Side-chain changes in a minibinder for a YkgJ family protein

The target was a YkgJ family cysteine cluster protein from Desulfobacca acetoxidans. Its site was a largely helical surface of nonpolar and charged side chains, together with neighbouring loops. All structures and outcomes described here were computed predictions, plausible but never verified by measurement.

Target sequence: MPPWLEIDEELAAKVKNLVAEALHSTPAPSPAVALEVTRQILQLADRIIEEFETVHALPHPIVCQAGCSFCCHNQVQLTPPEAFLLGYMLQSYASPEKQQAVTEMVIREAGRKRGQTPARLAAGRKANPCPLLLGDRCGLYPWRPLMCRAMHSFDAAHCRSSLERGDLAADACYLHRHVFAVSLSKGLQEGFRVLGCRPATLEMSQALEVVLTEPDALSRWLRGKEVFRPQGE

Starting binder, 77 residues: MKFLDLDSDSSEFKEIIKSLSKFMKSFSFIIKLQNEYPKEFYKLIKRFEKKNIKTFGDFIVELIELAKKNPKFKKLF

Predicted structure:
Amino acid sequence: MPPWLEIDEELAAKVKNLVAEALHSTPAPSPAVALEVTRQILQLADRIIEEFETVHALPHPIVCQAGCSFCCHNQVQLTPPEAFLLGYMLQSYASPEKQQAVTEMVIREAGRKRGQTPARLAAGRKANPCPLLLGDRCGLYPWRPLMCRAMHSFDAAHCRSSLERGDLAADACYLHRHVFAVSLSKGLQEGFRVLGCRPATLEMSQALEVVLTEPDALSRWLRGKEVFRPQGE
Amino acid sequence: MKFLDLDSDSSEFKEIIKSLSKFMKSFSFIIKLQNEYPKEFYKLIKRFEKKNIKTFGDFIVELIELAKKNPKFKKLF
Repeated sequence: MPPWLEIDEELAAKVKNLVAEALHSTPAPSPAVALEVTRQILQLADRIIEEFETVHALPHPIVCQAGCSFCCHNQVQLTPPEAFLLGYMLQSYASPEKQQAVTEMVIREAGRKRGQTPARLAAGRKANPCPLLLGDRCGLYPWRPLMCRAMHSFDAAHCRSSLERGDLAADACYLHRHVFAVSLSKGLQEGFRVLGCRPATLEMSQALEVVLTEPDALSRWLRGKEVFRPQGE
Repeated sequence: MKFLDLDSDSSEFKEIIKSLSKFMKSFSFIIKLQNEYPKEFYKLIKRFEKKNIKTFGDFIVELIELAKKNPKFKKLF
């Protein structure tokens, strides 16, 4: 899906206003409020997708289910609040041993991906699953980024073949999940921007490296500081 | 604290869904086009990649107008 085709500006604007209002109704943006607003936007994504799919019969059922992990080899982009939520939930729910193992994998993946082209990253997908994948299941599935909610298929064989070939093809999917997820991502980020938080589109492993290795990163970001390095560094 | 009321009966959720109602109707047409004419659908997507279309709404309008002009798609209308 081309990124420019996936934004619904009316949806994004409504989400921006909801997020800005939720953050503005507190005396100052706190880490707890920022994470909870983000978590609720992720819930909104699920609810919008559910409502659409209840109203509109899909000609081919979406076949994604627990234990299917082909798209957990895809490159994931996300926003700062999504990255902070993932880091927080990892630290809250994983044992210290699992946290350390995931952090080591995140650092390795961030280094491997730095400076790579999309085609080269796609070619290496098979050998390089998401650091959060535990066996064949996402270890933080309820808090997965909006892009991971957009990823879906009505043809698991296509997903398997694409992973084996190492290409970028994703023809067995519907448009609506991508439109909703990207629109909410924009609205979420712009709502935080109203409060002075710096917007960014981040590669997941590089963002998580910052979140997991710099303990005050969320507080600094909420104060308007530059926390994430520009893409490609 | 609850910042979003996501119940189906909540005014906040209803307002979000209502703001999408125009494009929700277009999604039904788009799904039919994708299912019935997948090669043509993906050709149209690729054609719009080369245009600087800035909003999903503008993309949907152009897609529907182009599809309406193609006799193959008349049963979708």

The binder met the target through its opening loop, its long first helix, and parts of its second and third helices and the loop between them. Each variant was compared with the baseline, the best design up to that point, and its substitutions were carried forward only if it became the new baseline.

1. Ile31Phe with Phe56Val was predicted to be tolerated, leaving the baseline in place. In the first helix, Phe31 still lay against the target's Pro59 but exchanged Tyr174 for Leu58. In the third, the smaller Val56 kept the target's Val179 while losing both packing and a backbone hydrogen bond with Ile7. Those Ile7 contacts appeared dispensable in this combination.

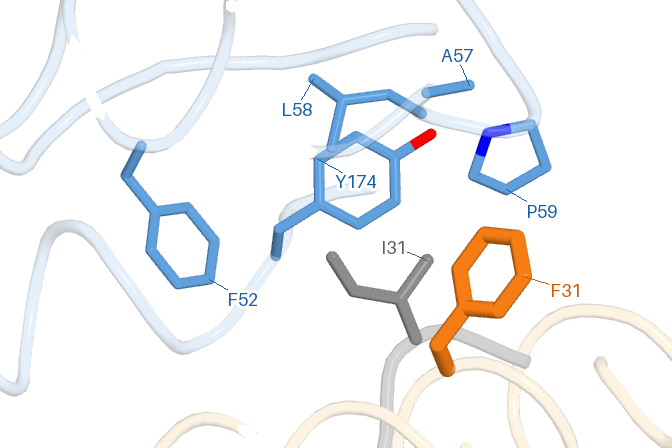
Ile31Phe, with the old side chain in gray, the new one in orange, and target residues including Leu58, Pro59 and Tyr174 in blue. Dashes in these pictures mark polar contacts in a single prediction; the description keeps to bonds found in a majority of the models.

2. Glu49Leu, in the second helix, was predicted to be neutral. Glutamate had rested against the target's Pro2 and Trp4, whereas leucine found no lasting partner. The binder shifted and brought its Ile60 and Ile64 against that tryptophan, which may have offset the loss.

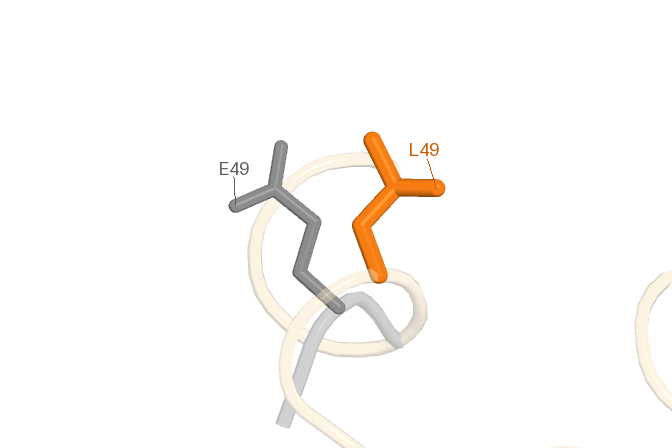
Glu49Leu, with the old binder superimposed on the new pose and no target residue near enough to draw.

3. Together, Asp7His, Glu15Asp, Ile30Met and Gln34Gly were predicted to be severely damaging, and the binder could not be placed reliably. Asp7 and Ile30 had only grazed the target, but Glu15 had formed a salt bridge with its Lys14, and Gln34 a hydrogen bond to its Cys173 backbone. Aspartate's shorter reach or glycine's tendency to loosen helices could have contributed.

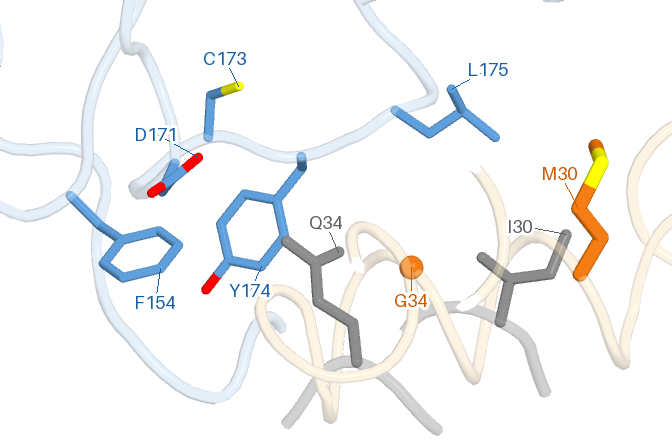
Gln34Gly and Ile30Met, overlaid on the earlier pose near target Cys173, Tyr174 and Leu175.

4. The combination of Leu4Phe, Glu15Asp, Ser19Gly and Gln34Ile was predicted to be damaging. No dependable pose emerged. In the opening loop, Leu4 had nestled among the target's Leu18, Gln40 and Leu44, where a ring might fit poorly. The variant also altered the polar contact residues at binder positions 15 and 34 and put glycine in a helix, so no single cause stood out.

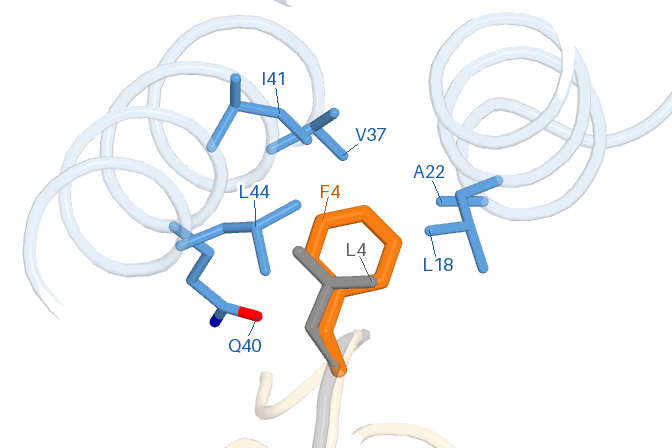
Leu4Phe among target residues including Leu18, Val37, Gln40 and Leu44.

5. Leu20Ile and Glu49Ala were predicted to be tolerated, without displacing the baseline. In the first helix, Ile20 preserved leucine's contacts with the target's Leu11 and Phe180, while Ala49 still met the target's Pro2 and Trp4. Together with variant 2, this suggested that binder position 49 did not need a charge.

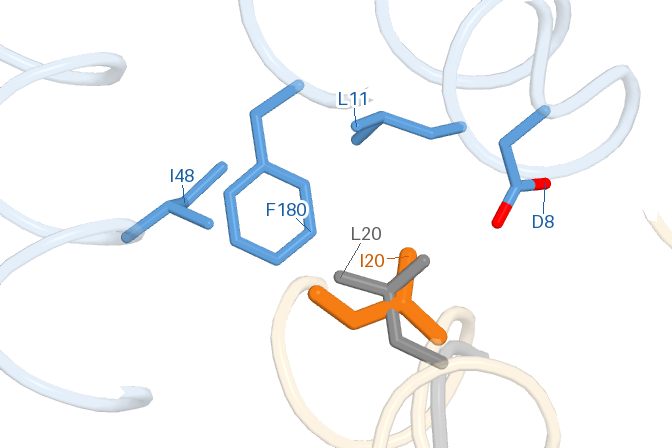
Leu20Ile beside target Asp8, Leu11, Ile48 and Phe180.

6. Pairing Phe13Asn with Ser28Asn, both in the first helix, was predicted to be strongly damaging and left the pose uncertain. Phe13 had covered the target's Leu44, Arg47 and Glu51, whereas Ser28 had no consistent partner. Trading a broad ring for a small polar amide seemed the likelier cause, although the substitutions were not separated.

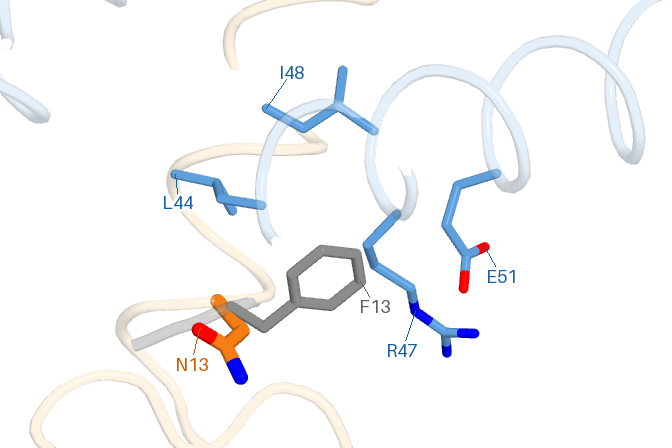
Phe13Asn facing target Leu44, Arg47, Ile48 and Glu51.

7. Ser8Lys, Phe13Tyr, Ser19Ile and Ile31Ala were jointly predicted to be advantageous, and all entered the baseline. In the opening loop, Lys8 replaced serine's hydrogen bond to target Arg47 with a salt bridge to target Glu51. In the first helix, Ile19 settled against the target's Glu10, Leu11 and Lys14, a patch serine had only brushed. Even charged side chains have carbon stems that can shelter a nonpolar neighbour. Tyr13 made lighter contact than phenylalanine had, and Ala31 retained the target's Pro59 and Tyr174. The new packing and charge pair plausibly helped, but neither was tested alone.

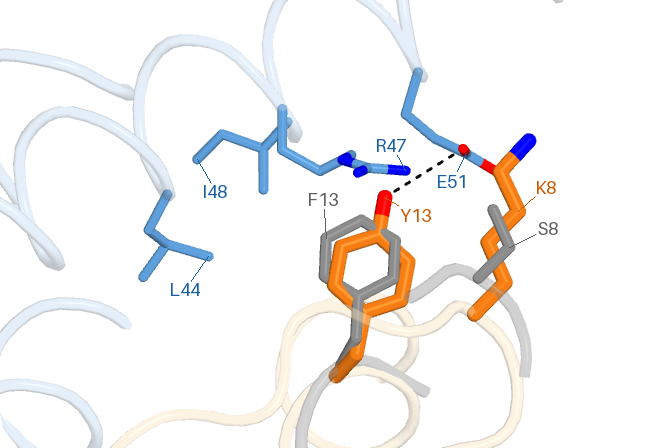
Phe13Tyr and Ser8Lys alongside target Leu44, Arg47, Ile48 and Glu51.

8. Thr55His plus Phe56Tyr was predicted to be damaging. In the loop before the third helix, histidine lost threonine's faint contact with target Trp4. Tyr56 kept the target's Leu5 and Val179 and gained Leu175, but gave up Ile7 and Asp8. The added hydroxyl may have repositioned the ring, or histidine may have disturbed the loop.

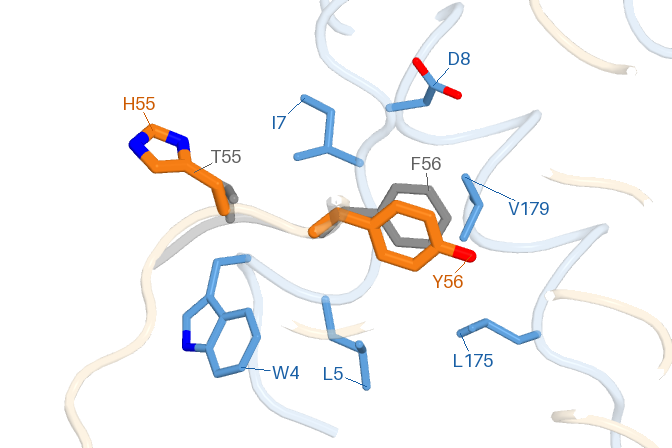
Phe56Tyr and Thr55His near target Trp4, Leu5, Ile7, Asp8, Leu175 and Val179.

9. Within the first helix, Glu15Gln, Ile16Trp, Ile19His and Ala31Met were predicted to be highly damaging as a group, yielding no trustworthy pose. Glutamine removed the charge that had paired with target Lys14, and histidine put a polar ring where Ile19 had met target Leu11. Tryptophan may also have been too large for Ile16's place against target Leu44. Any of these could have mattered.

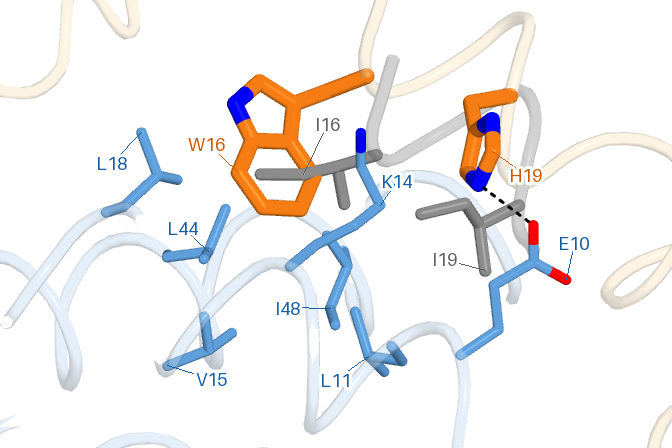
Ile16Trp and Ile19His with target residues including Leu11, Lys14, Leu18 and Leu44.

10. For Lys22Met with Phe59Lys, the predicted effect was damaging. Met22, in the first helix, lost the salt bridge to target Glu10. In the third helix, Phe59 had leaned on the target's Trp4 and Leu5, whereas lysine offered a hydrogen bond to the Trp4 backbone. That bond probably did not repay the lost packing and charge pairing.

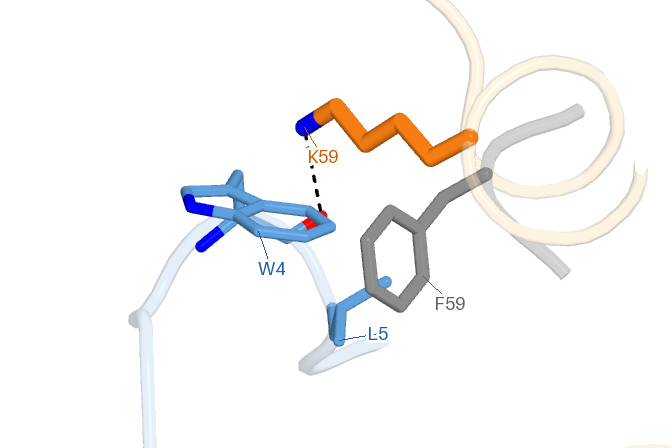
Phe59Lys next to target Trp4 and Leu5.

11. Leu20Phe and Phe59Tyr were predicted to be damaging in combination. Phe20 kept the target's Ile48 and Phe180 and added Leu11, while Tyr59 stayed against the target's Trp4 and Leu5. Binder Phe27 lost touch with target Leu175, but otherwise the contacts did little to explain the decline.

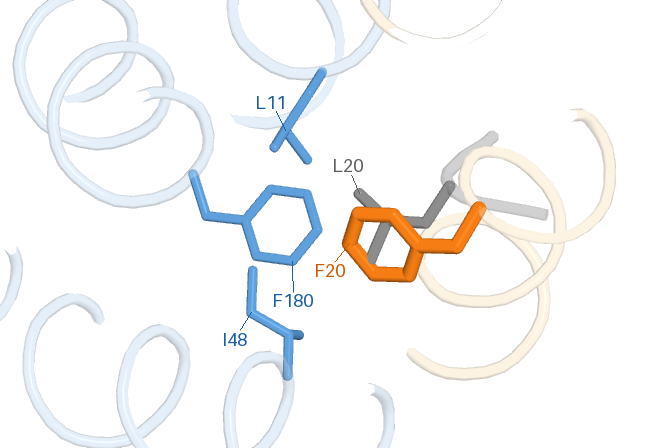
Leu20Phe among target Leu11, Ile48 and Phe180.

12. Tyr13Gly with Ile53Met was predicted to be severely damaging, and no reliable placement was found. Tyr13 had only skimmed the target's Arg47, Ile48 and Glu51, while the loop residue Ile53 had rested on target Trp4. As in variant 6, a large decline accompanied removal of the ring at binder position 13. Glycine and asparagine are also poor helix formers, so the binder's own fold may have suffered in both.

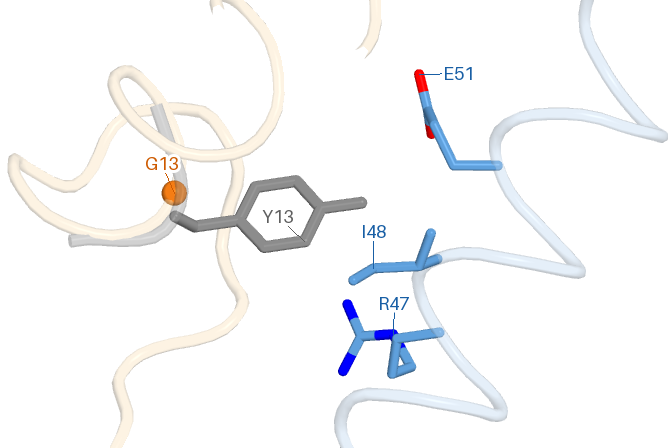
Tyr13Gly opposite target Arg47, Ile48 and Glu51.

13. In the opening loop, Leu4Asn and Lys8Tyr were predicted to be damaging. Asn4 lost leucine's packing against target Leu18, and binder residues 3 and 4 lost their backbone hydrogen bonds to target Gln40. Tyr8 traded the salt bridge with target Glu51 for packing and a hydrogen bond with target Arg47. Leucine may have held the loop where its backbone could bond.

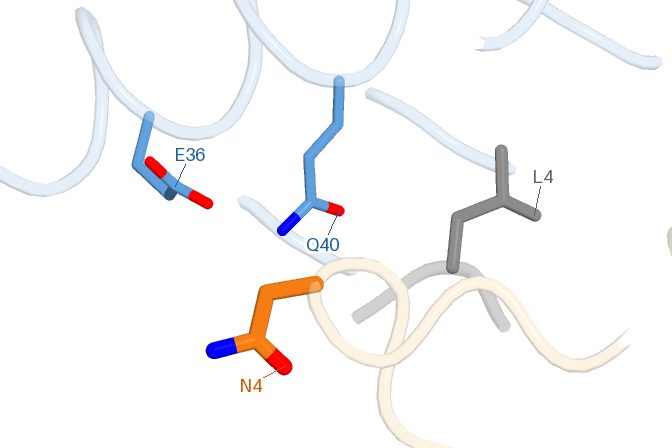
Leu4Asn near target Glu36 and Gln40, with the old binder superimposed on the new pose.

14. Lys2Asp alone was predicted to be advantageous and joined the baseline. Both side chains made only glancing contact with target Gln40. Farther away, binder Phe23 gained packing against target Asp8, and binder Ser28 a hydrogen bond to target His56. Removing a positive charge from the opening loop may have helped, although the local contacts did not show why.

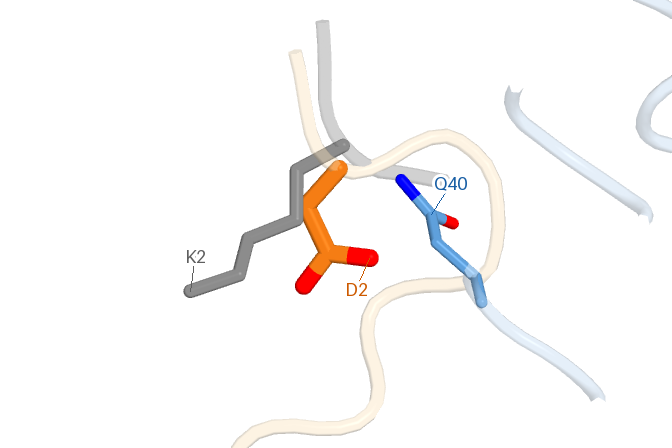
Lys2Asp beside target Gln40.

15. Thr55Ser was predicted to be strongly damaging, although it removed only a methyl group. Both residues scarcely reached target Trp4. Elsewhere, the binder's Ser28, Ile45 and Phe56 lost contact with the target's His56, Leu5 and Asp8, respectively. Threonine's branched shape may have organised the loop, an inference that also fitted the histidine in variant 8.

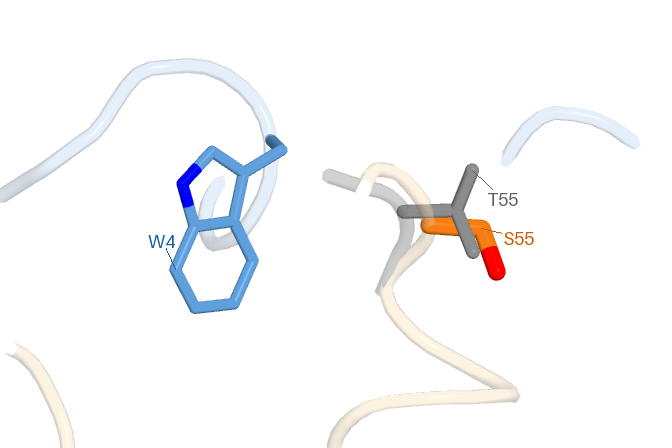
Thr55Ser beside target Trp4.

16. Asp2Ala with Glu12Asn was predicted to be highly advantageous, and both were kept. Ala2, like aspartate, only brushed target Gln40. In the first helix, Asn12 stayed against target Leu18 but gave up glutamate's salt bridge to target Lys14, and binder Lys22 lost its bridge to target Glu10. Meanwhile, binder Tyr13 gained packing with target Ile48, and binder Leu20 and Phe23 with target Phe52. Better seating of the helix may have outweighed the losses, though neither substitution could be credited alone.

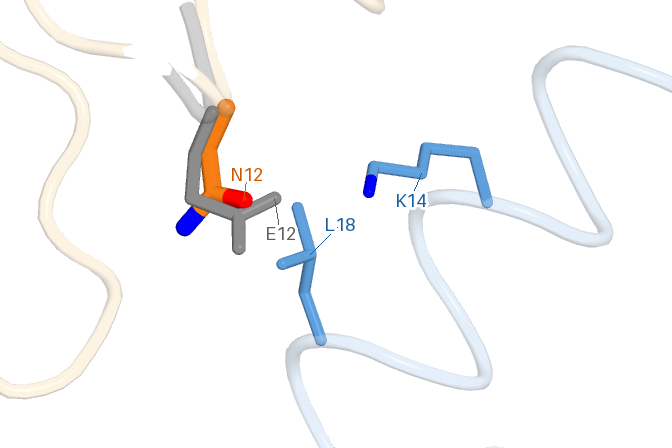
Glu12Asn near target Lys14 and Leu18.

Variant 16 was the best design overall and was predicted to be far better than the start. It differed from the starting binder by Lys2Ala, Ser8Lys, Glu12Asn, Phe13Tyr, Ser19Ile and Ile31Ala.

Final binder: MAFLDLDKDSSNYKEIIKILSKFMKSFSFIAKLQNEYPKEFYKLIKRFEKKNIKTFGDFIVELIELAKKNPKFKKLF

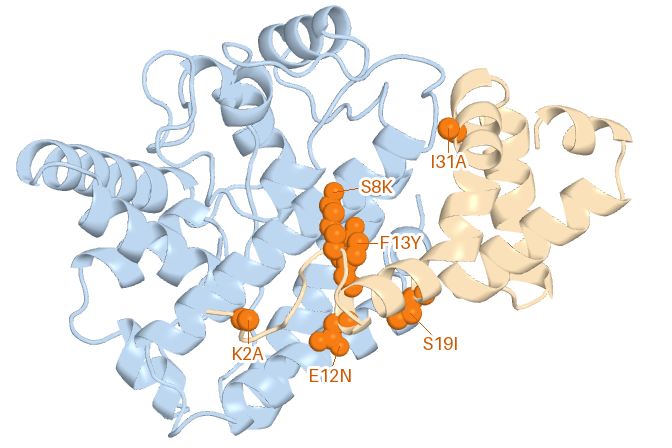
The final complex, with the target in pale blue, the binder in pale orange and side chains that differ from the start as orange spheres.

Against this target, the predictions favored a first helix with a largely nonpolar face. The binder's Tyr13, Ile16, Leu20, Phe23, Met24 and Phe27 covered a surface including the target's Leu44, Ile48, Phe52 and Phe180. The better designs had an aromatic ring at binder position 13, aliphatic side chains at 16, 19 and 20, and glutamate at 15 opposite target Lys14. Alanine sufficed at 31, and the best design had neutral asparagine at 12.

In the binder's opening loop, the predictions favored leucine at 4, with its backbone bonded to target Gln40, and alanine or aspartate over lysine at 2. Lysine at 8 found an acidic partner, first the target's Glu51 and finally its Glu50. Near the target's Trp4 and Leu5, the favored binder residues were Thr55, Phe56 and Phe59, although valine was tolerated at 56 in one pairing and position 49 was permissive.

The clearest change to avoid was serine at binder position 55. The predictions also disfavored variants that put glycine in the first helix, enlarged residue 16 or 20, or replaced the binder's Leu4, Glu15 or Phe59, though these warnings rested on combined substitutions and were less certain.